# Exploring a minibinder's interface with a Streptomyces epoxide hydrolase

We began with a 66-residue minibinder that laid a helix and several strands against its target, a limonene-1,2-epoxide hydrolase family protein from Streptomyces. Nothing here was made or tested in a lab; the structures and binding effects alike were predicted.

The target: MSSGEQVVEAFFAALTRMDADELAGCFAPDGVYHSIPLEPVVGREAIRDHFAAFLGRFSSLGVTVHRQVAGPSGELVFNERVDSVRLRTGRSVDIPVVGVFEMHDGQITAWRDYFDLGAVQGD

The starting binder: MKKVISLKEYHELLDKIWNYIKKNGPESLKGVWITEEGTLVIRFEKIEIHIKMLDDNRFLVYVKEV

Predicted structure:
Amino acid sequence: MSSGEQVVEAFFAALTRMDADELAGCFAPDGVYHSIPLEPVVGREAIRDHFAAFLGRFSSLGVTVHRQVAGPSGELVFNERVDSVRLRTGRSVDIPVVGVFEMHDGQITAWRDYFDLGAVQGD
Amino acid sequence: MKKVISLKEYHELLDKIWNYIKKNGPESLKGVWITEEGTLVIRFEKIEIHIKMLDDNRFLVYVKEV
């Protein structure tokens, strides 16, 4: 497993723990989180605030990675996964996602998520 | 037609994809997946964009009509 894949694995672990401080800590200080088609969130502090608000809607979150490919330096990782969320209202949603991660020195510099809305299960 | 592009051109391609989705709405993205060979595929109404990472600085890209 490459160093970049280890960073992504740690990031997904933090995501399943729903820990906004831990998630933000995975990013470089000027890192970018981009949930397509939303506007990008720039900077570790803004990302922390974004995740704190976003994750507050869920009672649980799971990540199942189906495919992952990394460049030889480990600075770029693509993955195809399903994010399984349970809303505090009690509803559950499985969200197919492809993620593109750019990293430098063990920190995420950019994370882009592309959602397959046609494959979303639920209401 | 397949083309090898640089990291800079790859970032420009991703920006074009985002601008298209932003302009046309999230439903314009008809599918997204990774092939068994590790190629990223982003599908729209009439085309698929295939992006394969060759190394940290080179990407094999082609557009497939659907």
């Amino acid at each position: 497993m490459s160093s970049g894949e280890q960073v992504v694995e740690a990031f997904f672990a933090a995501l399943t723990r729903m820990d906004a401080d831990e998630l933000a800590g995975c990013f470089a200080p000027d890192g970018v989180y981009h949930s397509i088609p939303l506007e990008p969130v720039v900077g570790r502090e803004a990302i922390r605030d974004h995740f704190a608000a976003f994750l507050g809607r869920f009672s649980s979150l799971g990540v199942t990675v189906h495919r992952q490919v990394a460049g030889p330096s480990g600075e770029l990782v693509f993955n195809e996964r399903v994010d399984s969320v349970r809303l505090r209202t009690g509803r559950s949603v499985d969200i197919p996602v492809v993620g593109v991660f750019e990293m430098h020195d063990g920190q995420i510099t950019a994370w882009r998520d592309y959602f397959d809305l046609g494959a979303v299960q639920g209401d | 037609m397949k083309k090898v592009i640089s990291l800079k051109e790859y970032h420009e391609l991703l920006d074009k994809i985002w601008n298209y989705i932003k302009k046309n709405g999230p439903e314009s993205l008809k599918g997204v997946w990774i092939t068994e060979e590790g190629t990223l595929v982003i599908r729209f109404e009439k085309i698929e964009i295939h992006i394969k990472m060759l190394d940290d600085n080179r990407f094999l890209v082609y557009v497939k009509e659907v």

The binder's strands set V32, I34, L40 and M53 on a hydrophobic patch of the target's sheet, around L76, F78, V98 and Y114. Its helix placed W18 by the target loop running from I36 to P40, while binder D56 met another target loop at P72 and S73. This design was our first incumbent, the best so far, on which each mutant was built and against which it was judged.

## V32H + L40A + M53H

Let's start on the sheet. V32 touched target V98 and Y114, L40 touched target F78, and M53 lay across target A70, G71, L76 and F78. Predicted binding by this mutant trailed far behind the incumbent's. No reliable pose emerged. Losing hydrophobic packing was a plausible cause, though no single mutation could be blamed.

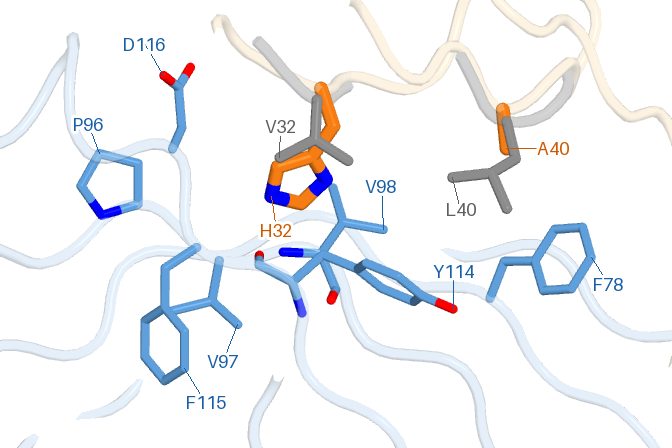
V32H and L40A, laid onto the earlier pose near target F78, V98 and Y114, with old side chains gray, new ones orange and target residues blue. Each close-up shows one of several predicted models, with close polar atoms joined by dashes; the text counts only contacts that most of the models share.

## D55E

D55 rested against target P72. The computed binding call for D55E was a large loss. Glutamate still touched that proline, but its binder neighbor D56 lost its packing and hydrogen bonds with target S73. One extra methylene apparently disturbed the contact next door.

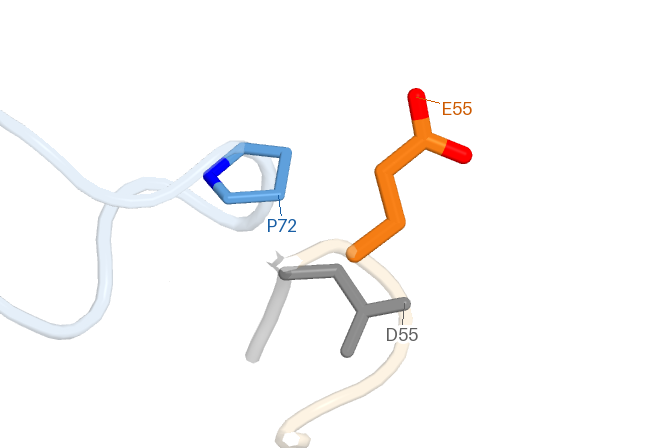
D55E beside target P72.

## I34N

I34 contacted target R67, F78, N79, E80 and V98, and its backbone hydrogen-bonded to E80. I34N was predicted to make a much looser binder. The mutant could not be placed with confidence; a polar amide was probably a poor substitute for branched hydrocarbon here.

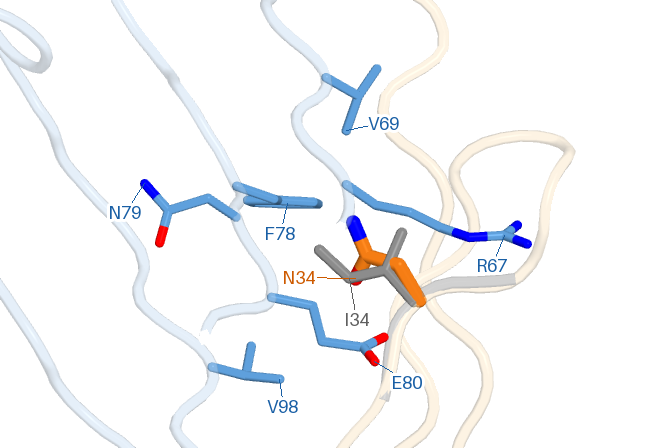
I34N, laid onto the earlier pose among target R67, F78, E80 and V98.

## D56R

D56 sat against target P72 and hydrogen-bonded to the side chain and backbone of target S73. Modelled binding by the D56R mutant fell short of the incumbent's. The binder took a different pose, with arginine forming a salt bridge to target D116. That bridge presumably did not repay the lost loop contacts.

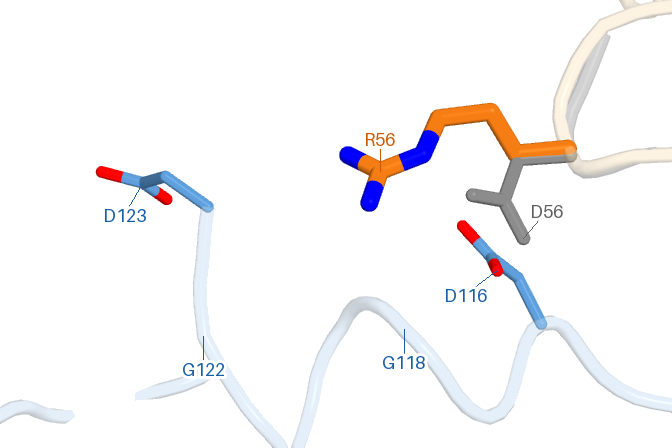
D56R near target D116, with the old binder laid onto the new pose.

## K22R + L40K + D56P

K22 grazed target E39, L40 leaned on target F78, and D56 held target P72 and S73. The prediction for this trio was a large loss. There was no dependable pose to inspect. Lysine may have brought charge onto the hydrophobic patch, and proline lacked aspartate's hydrogen-bonding side chain, but the effects could not be separated.

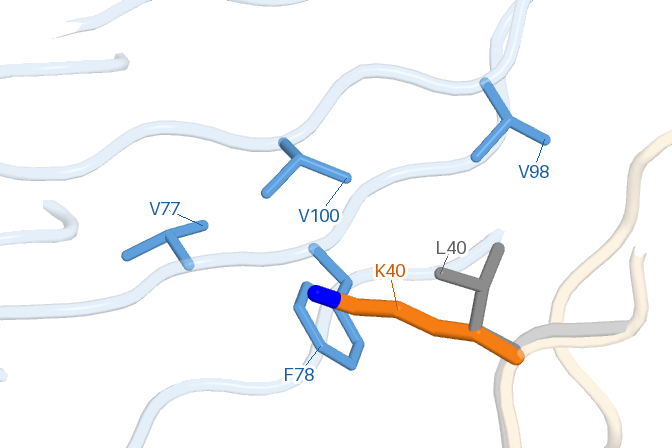
L40K, laid onto the earlier pose near target F78, V98 and V100.

## H11L + W18K + M53A

H11 hydrogen-bonded to target E102. W18 hydrogen-bonded to target H34 and touched target I36, E39 and P40, while M53 covered target A70, G71, L76 and F78. Together the mutations were expected to loosen binding greatly. The complex had no convincing arrangement, perhaps because hydrogen bonds and bulky packing groups disappeared at once.

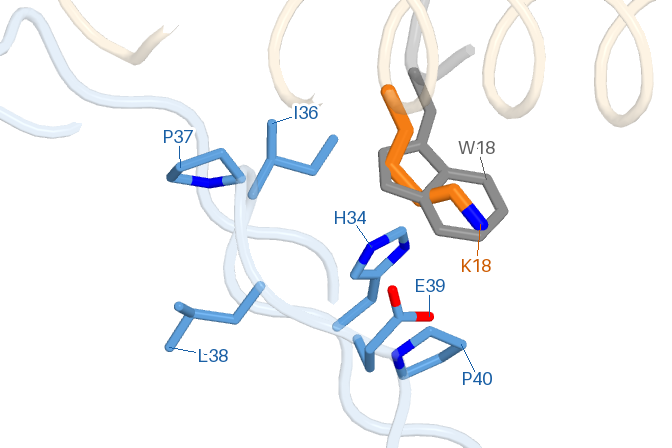
W18K near target H34, I36, E39 and P40.

## P26M + I34Q + L40V

P26 touched target P37, I34 sat amid target R67, F78, N79, E80 and V98, and L40 also met target F78. Computed binding dropped far below the incumbent's, and the pose was uncertain. As with I34N, an amide at binder position 34 was a suspect, although either companion mutation could have contributed.

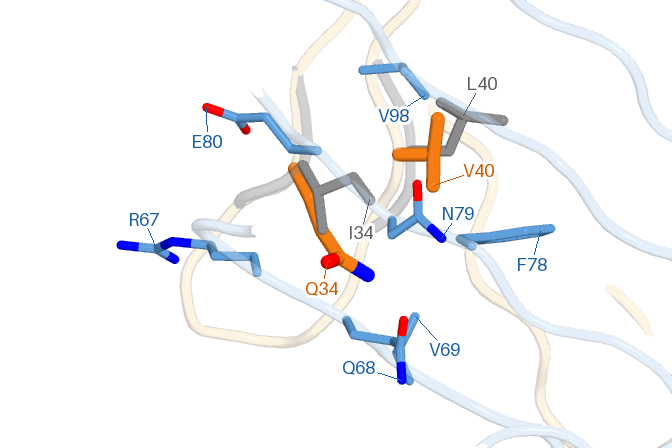
I34Q and L40V, laid onto the earlier pose near target R67, F78 and E80.

## D55M

Back to D55 and its contact with target P72. The modelled call for D55M was a loss. The pose changed, and methionine found no lasting partner. Since glutamate also fared poorly, aspartate's short length may have mattered, beyond its charge.

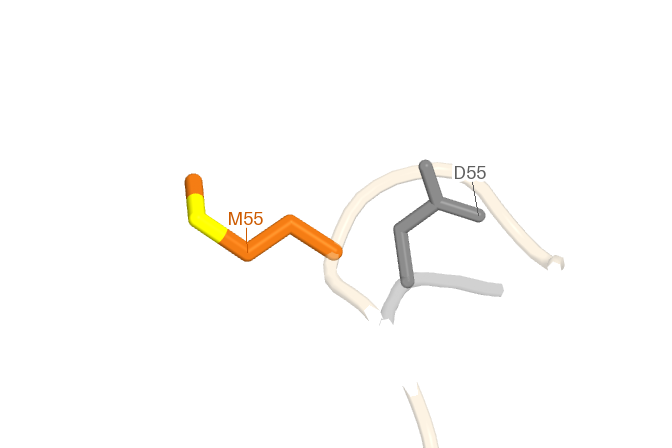
D55M, with the old binder laid onto the new pose and no target residue near enough to draw.

## P26F

P26, in a binder loop, touched only target P37. P26F was predicted to make a tighter binder, and this mutant became the incumbent. Phenylalanine kept that contact and also reached target I36, F115 and L117. The larger ring likely covered hydrophobic surface beyond proline's reach.

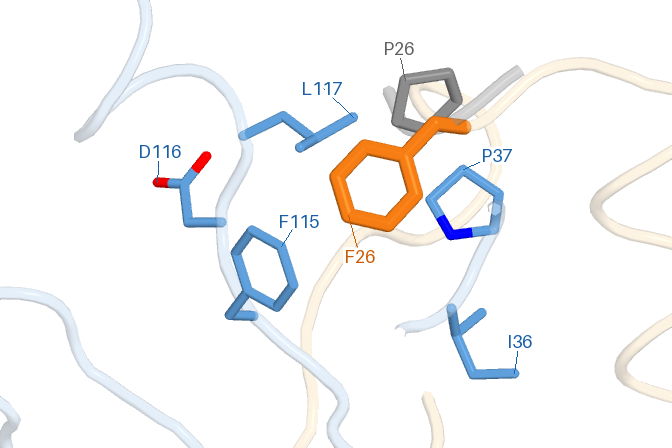
P26F among target I36, P37, F115 and L117.

## E36D

In the new incumbent, binder E36 just brushed target R67. Predicted binding by the E36D mutant resembled the incumbent's, so the mutation was not kept. Aspartate did form a salt bridge with R67. Perhaps the cost of stripping water from both charges offset their attraction.

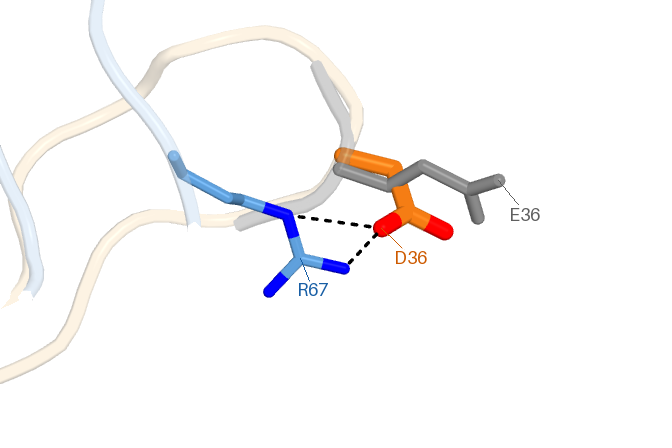
E36D beside target R67.

## M53E + D56Q

M53 now lay against target V69, A70, L76 and F78, and D56 hydrogen-bonded to target S73. The computed call for the pair was a large loss, with no trustworthy pose. Glutamate on that hydrophobic surface was probably costly, though removing the carboxylate at binder position 56 may also have hurt.

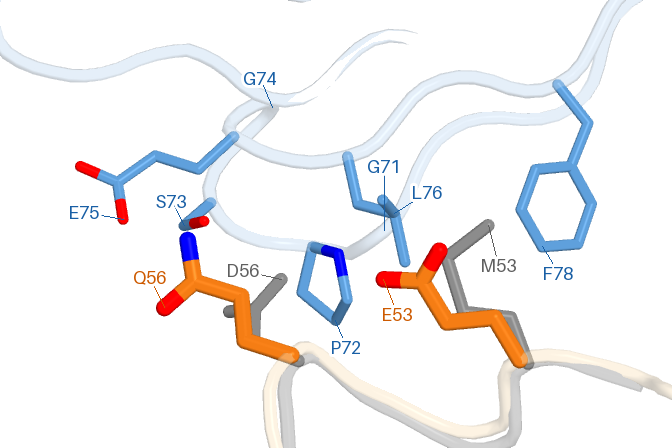
M53E and D56Q, laid onto the earlier pose near target S73, L76 and F78.

## E36Q

Recall that binder E36 made only glancing contact with target R67. E36Q was expected to make the binder neither tighter nor looser, and the incumbent stayed. Glutamine brushed R67 just as lightly. Taken with E36D, this suggested that charge here mattered little.

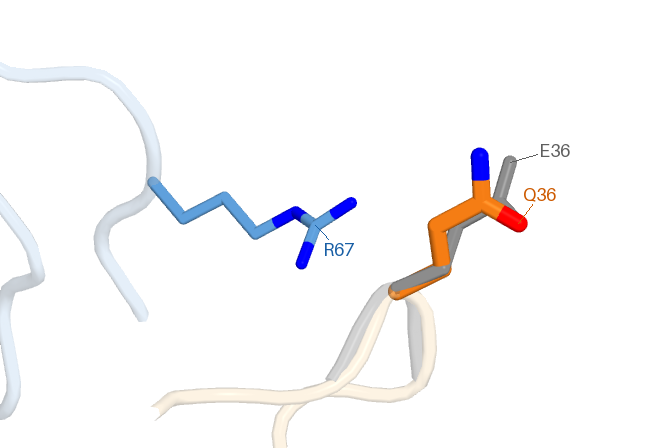
E36Q beside target R67.

## W33F + I42F

W33 skimmed target E80 and V98, and I42 had no consistent target contact in the incumbent. Modelled binding by this mutant surpassed the incumbent's, so both mutations joined P26F. F33 remained a marginal contact, whereas F42 settled against target Y114. That aromatic pairing was a plausible source of the gain, but neither mutation was tried alone.

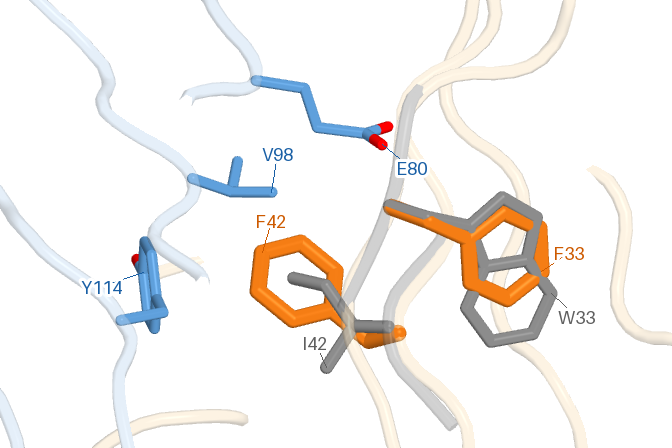
W33F and I42F near target E80, V98 and Y114.

## V32L

V32 nestled against target V98 and Y114. The predicted call for V32L was a large loss. Leucine touched the same residues, binder K22 even gained a salt bridge to target E39, and binder D56 reached target G71. The contacts did not explain the result; possibly the compact, beta-branched valine suited this strand better.

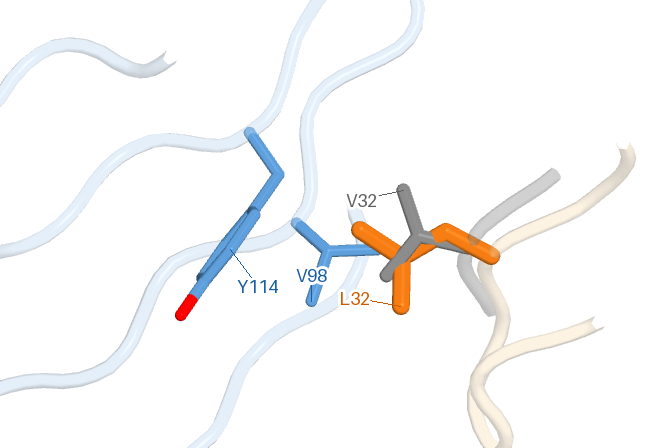
V32L beside target V98 and Y114.

## L40W

L40 rested on target F78 alone. In the prediction, L40W made a far looser binder. Tryptophan spread across target F78, V98, V100 and Y114, while binder I34 lost touch with target R67. The big ring may have wedged the surfaces apart, despite touching more of the target itself.

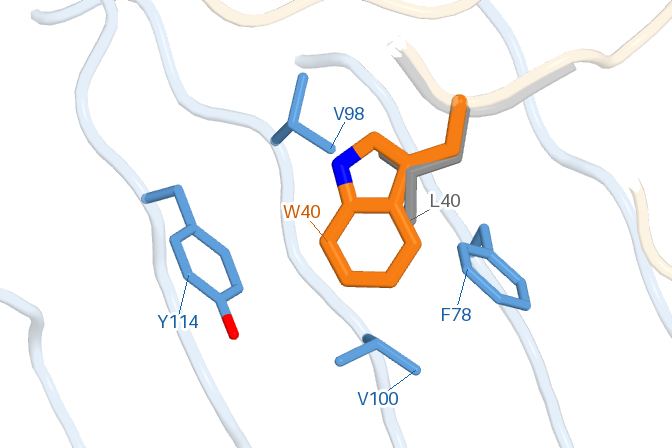
L40W among target F78, V98, V100 and Y114.

## H11R + W18Y + D56E

H11 hydrogen-bonded to target E102, W18 now lay on target H34, I36 and P37, and D56 hydrogen-bonded to target S73. Computed binding by this mutant exceeded the incumbent's, and all three mutations were carried forward.

R11 formed a salt bridge with target E102. Y18 kept tryptophan's packing and added a hydrogen bond to target E39. E56 reached along the target loop, hydrogen-bonding to the S73 side chain and the backbone of S73, G74 and E75. Elsewhere, binder K22 gained a salt bridge to target E39, and binder I21 and M53 picked up target P37 and V69, respectively. Better polar pairing around the hydrophobic patch likely helped, though the credit belonged to the set.

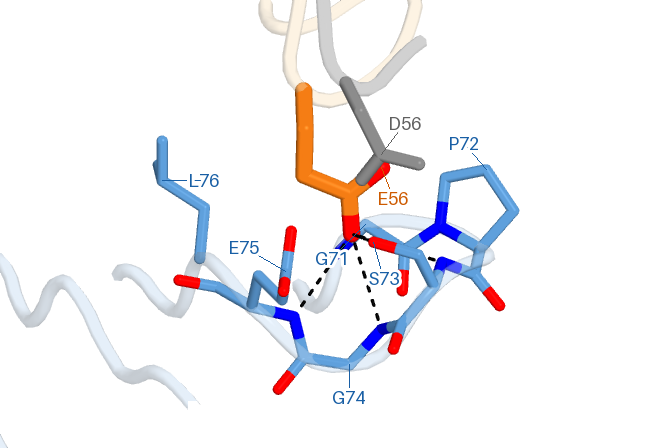
D56E along the target segment from G71 to L76.

## F59L

F59 leaned on target L76. The modelled call for F59L was no change, so phenylalanine stayed. Leucine only grazed target L76 and F78, and binder M53 lost target G71. Those particular contacts apparently contributed little.

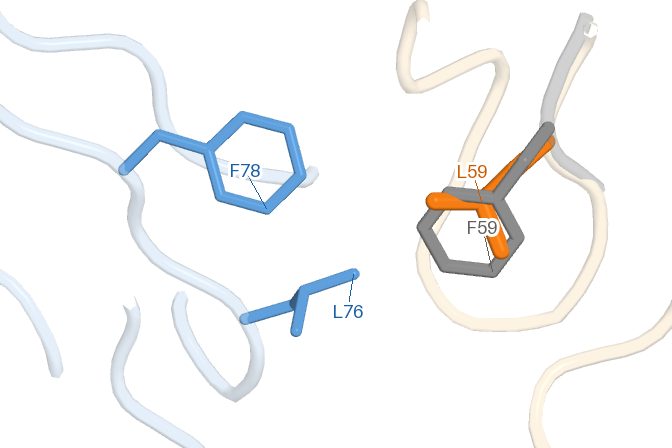
F59L near target L76 and F78.

## P26F + W33F + I42F + H11R + W18Y + D56E

The best design overall carried these six mutations. It was predicted to bind far better than the starting design, with a confidently modelled interface.

Its sequence: MKKVISLKEYRELLDKIYNYIKKNGFESLKGVFITEEGTLVFRFEKIEIHIKMLDENRFLVYVKEV

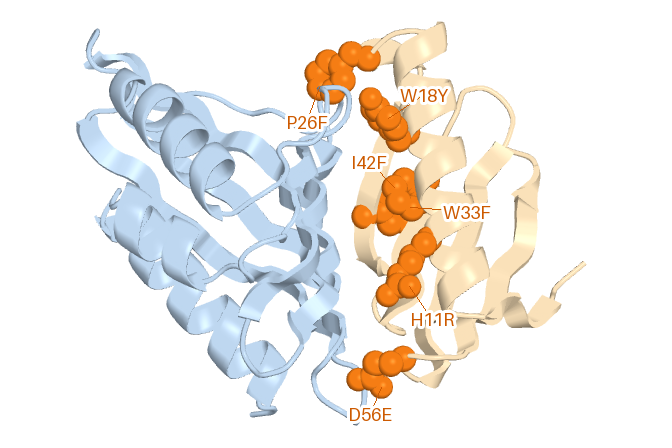
The final complex, with the target pale blue, the binder pale orange and side chains that differ from the start as orange spheres.

So what did this target want? At the center, the predictions favored moderately sized hydrophobic side chains, binder V32, I34, L40 and M53, over target L76, F78, V98 and Y114. Around them, they favored phenylalanine at binder position 26 for target P37, F115 and L117 and, as part of a pair of mutations, phenylalanine at 42 for target Y114.

At the rim, they favored a combination: arginine at binder position 11 for target E102, tyrosine at 18 for target E39, and glutamate at 56 for the target's S73 loop. Binder positions 36 and 59 tolerated the conservative changes tried.

The things to avoid, by these predictions, were polar or charged side chains on the central patch, most clearly at binder position 34; extra bulk at 32 or 40; longer replacements for D55; and a positive charge at 56.